# Tuning a minibinder against a bleomycin resistance protein

The target is the bleomycin resistance protein from Flavobacterium: MIEHIHPKLPMRNRAQTVEFYEKFLKFADVSAMPYPEYLILEKDNCELHFFLFENLVPEENYGQIYLRVRDIKSFYNELLSRNVPIHPNGNLEEKPWGQLEFSMLDPDNNLLTFGESL

The starting design is a minibinder of 66 residues: GIVTHDGVSPTREQLQEMVDDNEPELGPNAAASLRQLLDQNTPESLESVFIYLGKEAFLEWLEARQ

Predicted complex (target, then binder):
Amino acid sequence: MIEHIHPKLPMRNRAQTVEFYEKFLKFADVSAMPYPEYLILEKDNCELHFFLFENLVPEENYGQIYLRVRDIKSFYNELLSRNVPIHPNGNLEEKPWGQLEFSMLDPDNNLLTFGESL
Amino acid sequence: GIVTHDGVSPTREQLQEMVDDNEPELGPNAAASLRQLLDQNTPESLESVFIYLGKEAFLEWLEARQ
Repeated sequence: MIEHIHPKLPMRNRAQTVEFYEKFLKFADVSAMPYPEYLILEKDNCELHFFLFENLVPEENYGQIYLRVRDIKSFYNELLSRNVPIHPNGNLEEKPWGQLEFSMLDPDNNLLTFGESL
Repeated sequence: GIVTHDGVSPTREQLQEMVDDNEPELGPNAAASLRQLLDQNTPESLESVFIYLGKEAFLEWLEARQ
């Protein structure tokens, strides 16, 4: 039995990743040890894990996650009100696959897509 | 202007130059997102650009220019 799944994404700088996710998305650093090569962030009982990859070229990064959210219109508008950077082609939009979605990029070019069923 | 963030007070012009200088690494999509915030030119929008770029990267970029 699989109990949980946690995405693992690359990061180039631990402090930069922590600040981005804490300030813009209100994740919390829940790493048990201050281990510089690994990071665990948590929000709403969901975990994101990051491994250090200092030589990552962001243009070559295909890291992606899909976050299923509730009340996506309110969530999106709240992010906009705080000037959170949204992907230039990722504004909130109905998709042909029955989801209302928006997206954003983190500092390492990881793609975060947020979705809610129509 | 910009509010002081974590002991640093970047100007809009410095942030714009850093985005332009680093676009090959940032990629066109990230650069476009940041330019939209730079164009708003409020303390809050500029702070978001600075948070995205990162304090350490900004200080290194600034020193390299001197």

The site combines a helical patch of the target, carrying Q16, E19, F20, K23 and F24, with loops at R12 and N13, from N83 to P88, and around P107. The binder's helix 2 lies along the N83 to P88 loop, while its helix 3 sets S48, I51 and Y52 against the helical patch and nearby loops. Binder residues H5, E25 and E56 add polar links to target E19, R12 and N13, respectively.

Every structure and binding outcome here is computed, and none is measured. Each design is made from the best one so far, called the parent, and compared with it.

## Helices 2 and 3

Binder Y52, in helix 3, rests against target F20, D106 and P107. It hydrogen-bonds to the backbone of D106 and, through its own backbone, to target Q16. After Y52S, does the binder hold the target more or less avidly?

Far less avidly, the prediction says. The design can no longer be placed reliably on the target. Serine keeps a hydroxyl, but it probably cannot fill the ring's space or reach the same backbone partner.

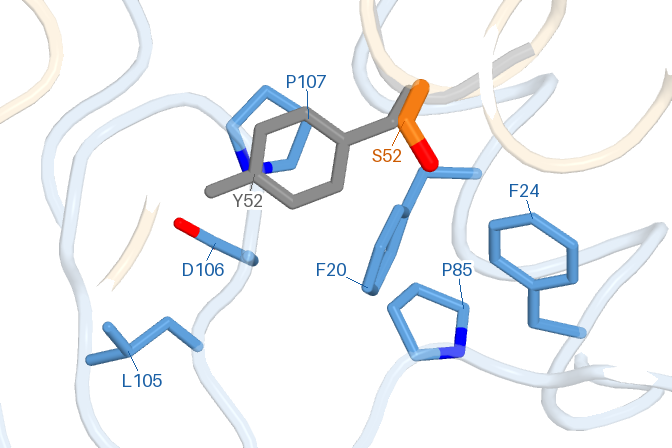
Y52S is laid onto the parent's pose, with the old side chain gray, the new one orange, and target F20, F24, P85, L105, D106 and P107 blue. Each close-up shows one of several predicted models, with close polar atoms joined by dashes; some don't hold up in repeat predictions, and the text doesn't count them.

In helix 2, the methyl group of binder A32 sits against target P88. Should you prioritize A32Y when choosing which binders to make?

No, predicted binding falls. Tyrosine still meets P88, and binder S48 gains a hydrogen bond to the backbone of target R82. Aromatic rings often stack well on proline, but this spot may be better matched to a small nonpolar group.

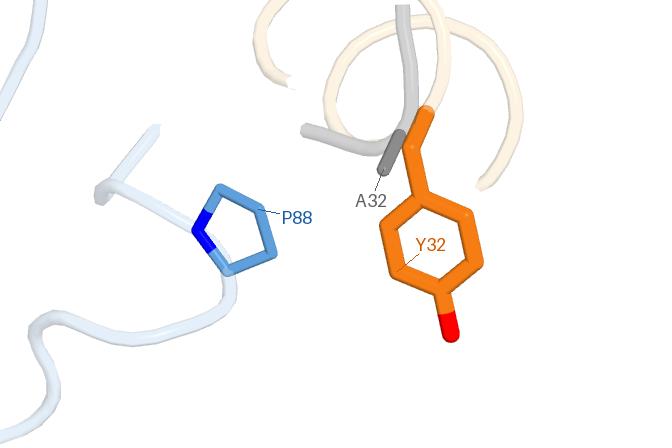
A32Y is shown beside target P88.

Back in helix 3, binder E44 only grazes target N83, while I51 lies against target E19, K23 and F24. Does E44A+I51D tend to improve or spoil binding?

It is predicted to spoil it badly, leaving no dependable bound arrangement. Aspartate plausibly fits poorly where isoleucine covered an aromatic ring and the carbon stems of charged side chains. The loss of E44 could also matter, and this design cannot separate the two.

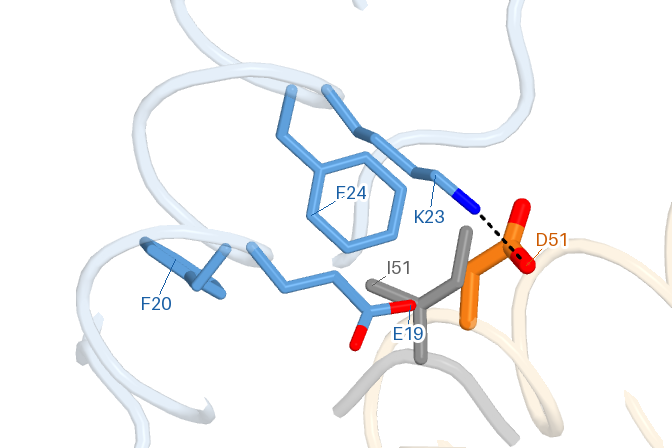
I51D is shown with target E19, F20, K23 and F24.

Along helix 2, binder S33 hydrogen-bonds to the backbone of target I86, and binder L37 nestles against target N83 and P85. Is binding tighter or looser after S33N+L37Y?

Much looser, by prediction, and the modelled complex is too uncertain to read contacts from. Both side chains grow, so they may crowd the target loop, though neither can be blamed alone.

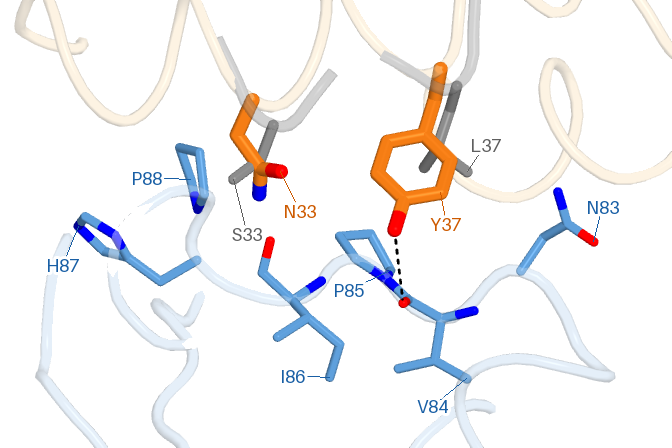
S33N+L37Y is shown along the target loop from N83 to P88.

## Helix 1 and the surroundings of target N83

Binder E25, in helix 1, forms a salt bridge with target R12, and A30, in helix 2, brushes target L105. Does E25L+A30S deserve priority?

No, binding is expected to fall. L25 holds R12 only through a backbone hydrogen bond, and S30 lightly meets target L105, D106 and N109. Binder S48 gains a bond to the backbone of target R82 and binder Y52 gains contact with target F24, but binder E56 loses its bond to target N13. The missing salt bridge is a likely cost, although A30S may contribute.

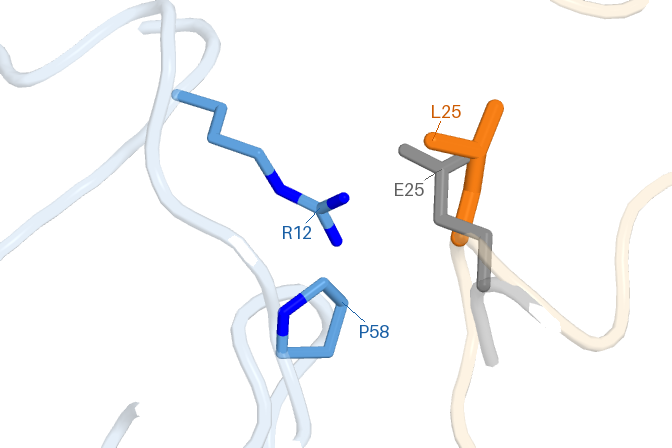
E25L is shown with target R12 and P58.

Binder P24, in helix 1, makes only glancing contact with target E59, as does Q40, in helix 2, with target N83. Would P24A+Q40K help or harm binding?

It helps, according to the prediction, and this design becomes the parent. K40 now hydrogen-bonds to N83, while A24 remains at the fringe of E59. Lysine's long reach may secure the loop, and removing proline may relax helix 1, but the credit belongs to the pair.

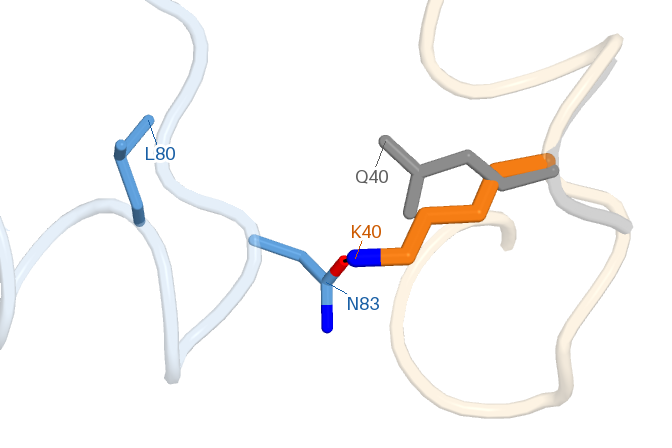
Q40K is shown with target L80 and N83.

In this parent, A24 skims target E59, while E25 pairs with target R12 and leans on target P58. After A24S+E25K, does the binder bind more or less avidly?

Less avidly, it seems from the model. S24 still skims E59, but K25 has only a faint contact with R12. A positive charge now faces a positive arginine, which suggests that the acid matters, although E25 again changes alongside another residue.

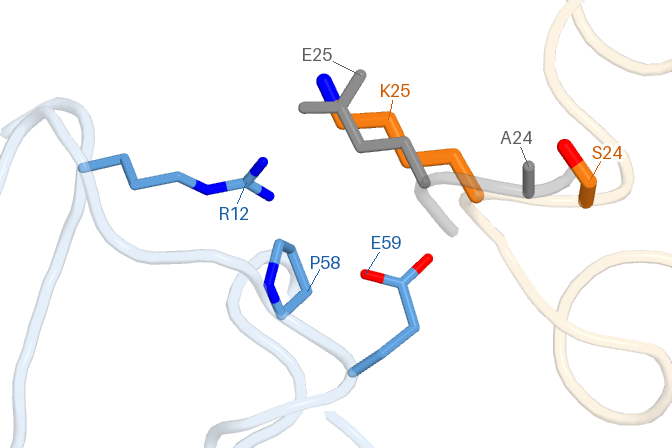
A24S+E25K is shown with target R12, P58 and E59.

Binder E44, in helix 3, has just a passing contact with target N83. Should E44F move up the queue of binders to make?

No, computed binding drops sharply, and no trustworthy placement on the target emerges. So slight an original contact does not explain so large a loss. Glutamate near the start of a helix often stabilizes it, so the effect may run through the binder's own structure.

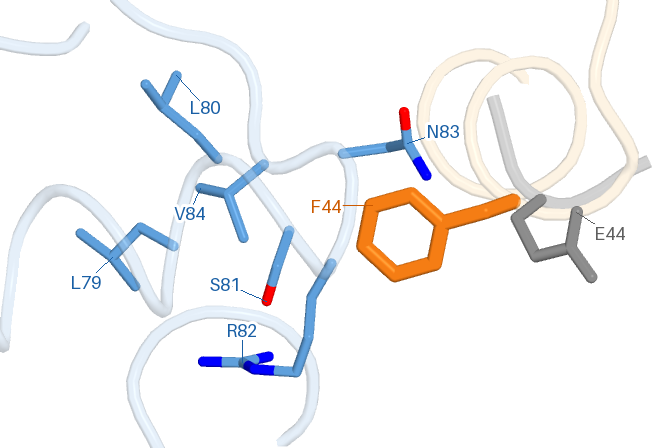
E44F is laid onto the parent's pose beside target residues L79 to V84.

## The N-terminal segment and the helical face

Binder I2 lies in a loop and has no lasting contact with the target. Does I2T tend to improve or spoil binding?

It tends to improve predicted binding, so T2 joins A24 and K40 in the parent. Threonine makes no lasting contact either, and the interface offers no explanation. A more polar residue may simply suit this end of the chain.

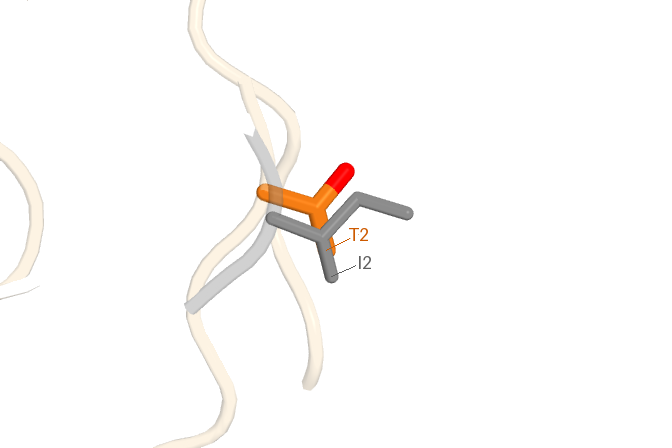
I2T is shown with no target residue close enough to draw.

Binder P28, early in helix 2, just reaches target E59. With P28R, is the binder's grip stronger or weaker?

Weaker, the model suggests. Despite its opposite charge, arginine finds no steady hold on E59 or any other target residue. Binder N29 trades its hydrogen bond to target H87 for one to target N89 and leaves target P88. Binder S33 gains contact with H87 but loses its bond to the backbone of target I86. Proline may therefore help position the start of the helix.

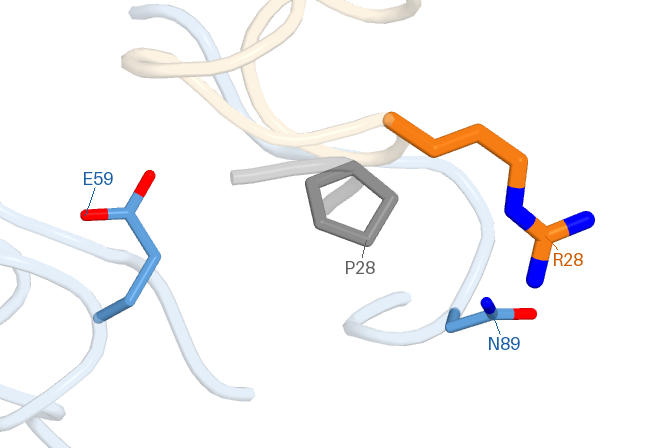
P28R is shown with target E59 and N89.

Binder A32, in helix 2, still rests on target P88. Is the modest substitution A32S worth prioritizing?

No, modelled binding declines. Serine keeps the contact, but its hydroxyl is probably a poorer partner for proline's nonpolar ring. Together with A32Y, this points to a position that prefers a side chain both small and nonpolar.

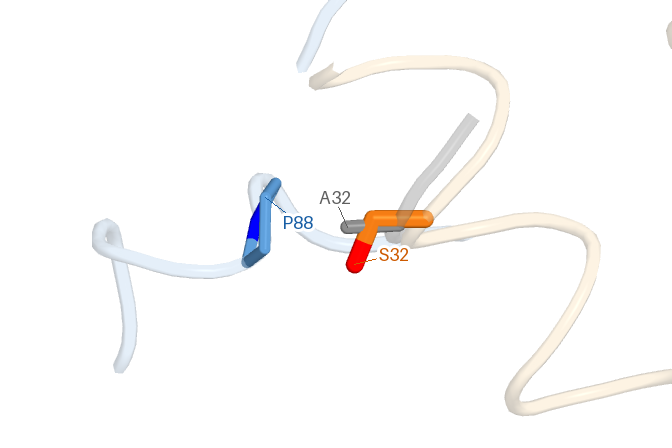
A32S is shown beside target P88.

Binder S48, in helix 3, fits against target F24 and N83 and hydrogen-bonds to the N83 backbone. Would you expect S48I to improve binding or spoil it?

It spoils predicted binding severely. Isoleucine touches F24 and N83 and also reaches target P85, but the hydrogen bond disappears, and binder S45 loses contact with N83. The branched side chain probably pushes on the loop while leaving a polar backbone group without its partner.

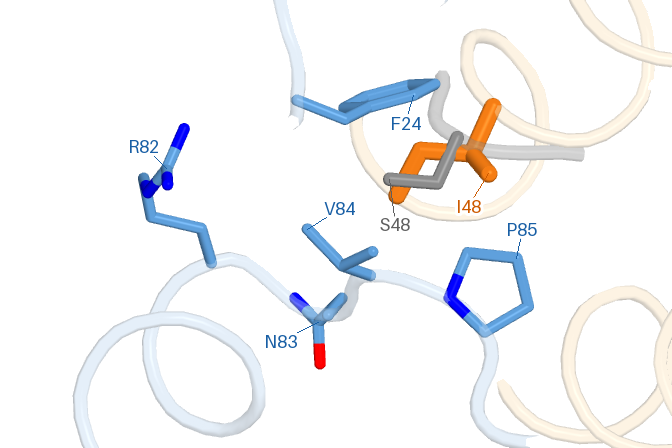
S48I is shown with target F24 and R82 to P85.

Binder Q36, in helix 2, lightly brushes target I86. After Q36S, does the binder bind more or less avidly?

Less avidly, in the calculation. The shorter serine has no consistent contact with the target. Even a light touch may be useful here, or the cost may come from serine's weaker tendency to form a helix.

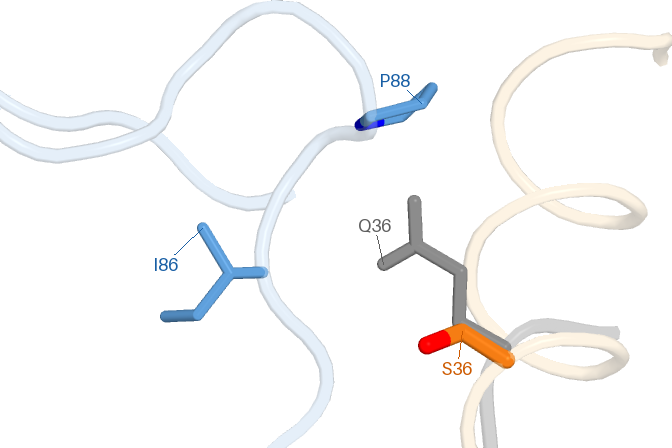
Q36S is shown with target I86 and P88.

Binder P10 sits in strand 2, without a stable contact to the target. Should you give P10F priority?

Yes, predicted binding rises, and F10 is carried into the parent. Phenylalanine makes no stable target contact either, so the contacts leave the gain unexplained. It may support the binder's fold, since it suits a strand better than proline does.

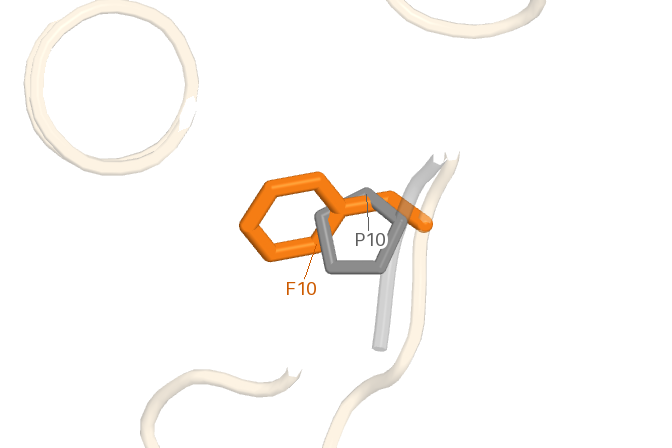
P10F is shown with no target residue near enough to draw.

## Around target P85

In the parent, Y52 of helix 3 lies against target P85, D106 and P107, keeping its hydrogen bonds to target Q16 and the D106 backbone. Binder L26, in helix 1, grazes target P58, E59 and N109. Does L26Y+Y52L tend to help or hurt?

It is predicted to hurt a great deal. Y26 grazes the same residues. L52 keeps the backbone bond to Q16 and meets target F20, P85 and P107, but loses D106. As with Y52S, the result suggests a need for tyrosine's ring and far-reaching hydroxyl, though added bulk at position 26 may share the blame.

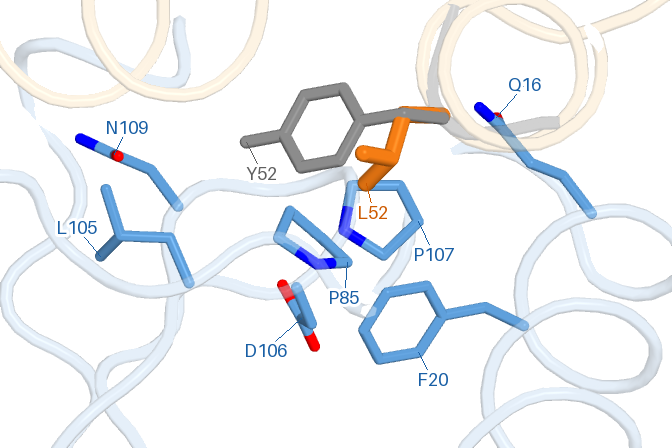
Y52L is shown with target Q16, F20, P85, L105, D106, P107 and N109.

Binder L37, in helix 2, covers target N83 and P85. Does L37H make binding more or less avid?

Far less avid, by prediction. Histidine keeps both contacts and adds a hydrogen bond to the N83 backbone, but the interface shifts elsewhere. Binder H5 loses its bond to target E19. Binder E25 loses target P58 and a backbone-to-backbone bond with target E59, while gaining a backbone bond to target R12. Binder P28 and S33 settle against target E59 and P88, respectively. A rigid ring may seat the helix less well than leucine does, which would also fit S33N+L37Y.

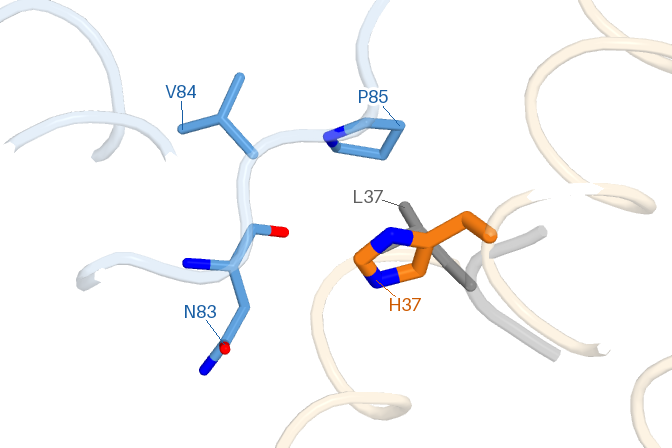
L37H is shown with target N83, V84 and P85.

Binder S33, in helix 2, tucks against target P85 and hydrogen-bonds to the backbone of target I86. Is S33Y one to prioritize?

No, expected binding falls steeply. Tyrosine spreads over target P85, I86 and P88 without keeping the hydrogen bond. Binder A32 comes away from P88, and binder E25 loses its backbone bond with target E59. The likely reason is that only a small residue lets the helix lie close to this loop.

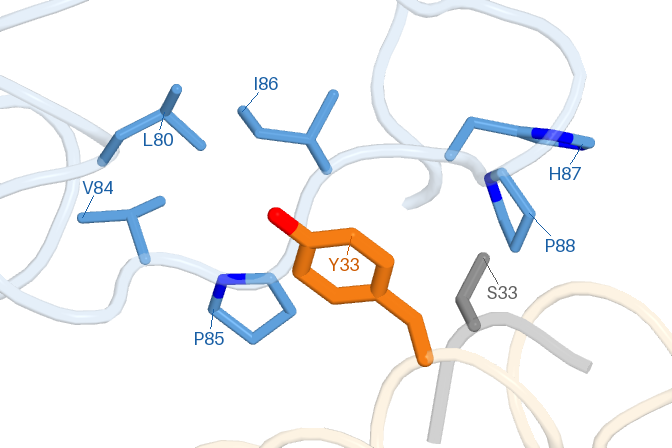
S33Y is shown with target L80 and V84 to P88.

## The whole interface

The best design carries I2T+P10F+P24A+Q40K. It is predicted to bind far better than the starting design, and its interface is modelled with confidence.

Its sequence is: GTVTHDGVSFTREQLQEMVDDNEAELGPNAAASLRQLLDKNTPESLESVFIYLGKEAFLEWLEARQ

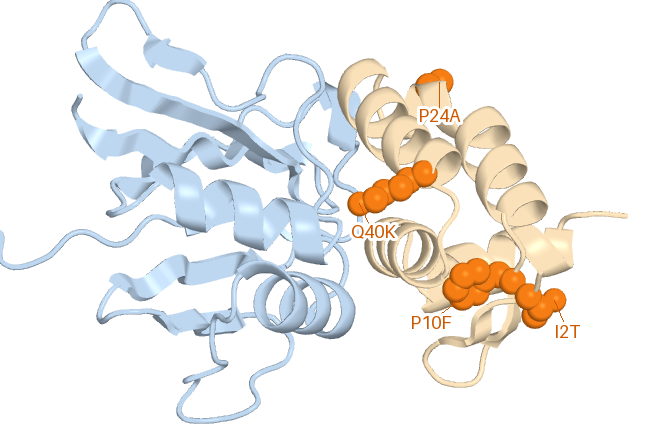
The final complex is shown with the target pale blue, the binder pale orange, and the side chains that differ from the start as orange spheres.

The predictions favor a binder whose helices 2 and 3 fit closely against the target's loops and hydrogen-bond to their backbone. That means serine at binder positions 33 and 48, facing target I86 and N83, and tyrosine at 52, reaching target D106. Nonpolar residues complete the fit: alanine at 32 on target P88, leucine at 37 on target P85, and probably isoleucine at 51 on target F20 and F24.

Around this center, the predictions favor glutamate at binder position 25 opposite target R12, and lysine at 40 near target N83 together with alanine at 24, although the evidence for these comes from paired substitutions. Positions with little or no target contact also matter, with binder T2, F10, P28, Q36 and E44 each preferred to the alternatives tried.

The changes to avoid are bulk at 32, 33 or 48, a polar group at 32, a ring at 37, a shorter side chain at 52, and probably a charge at 51 or loss of the acid at 25. In these models, a new contact does not make up for disturbing the close fit along the target's N83 to P88 loop.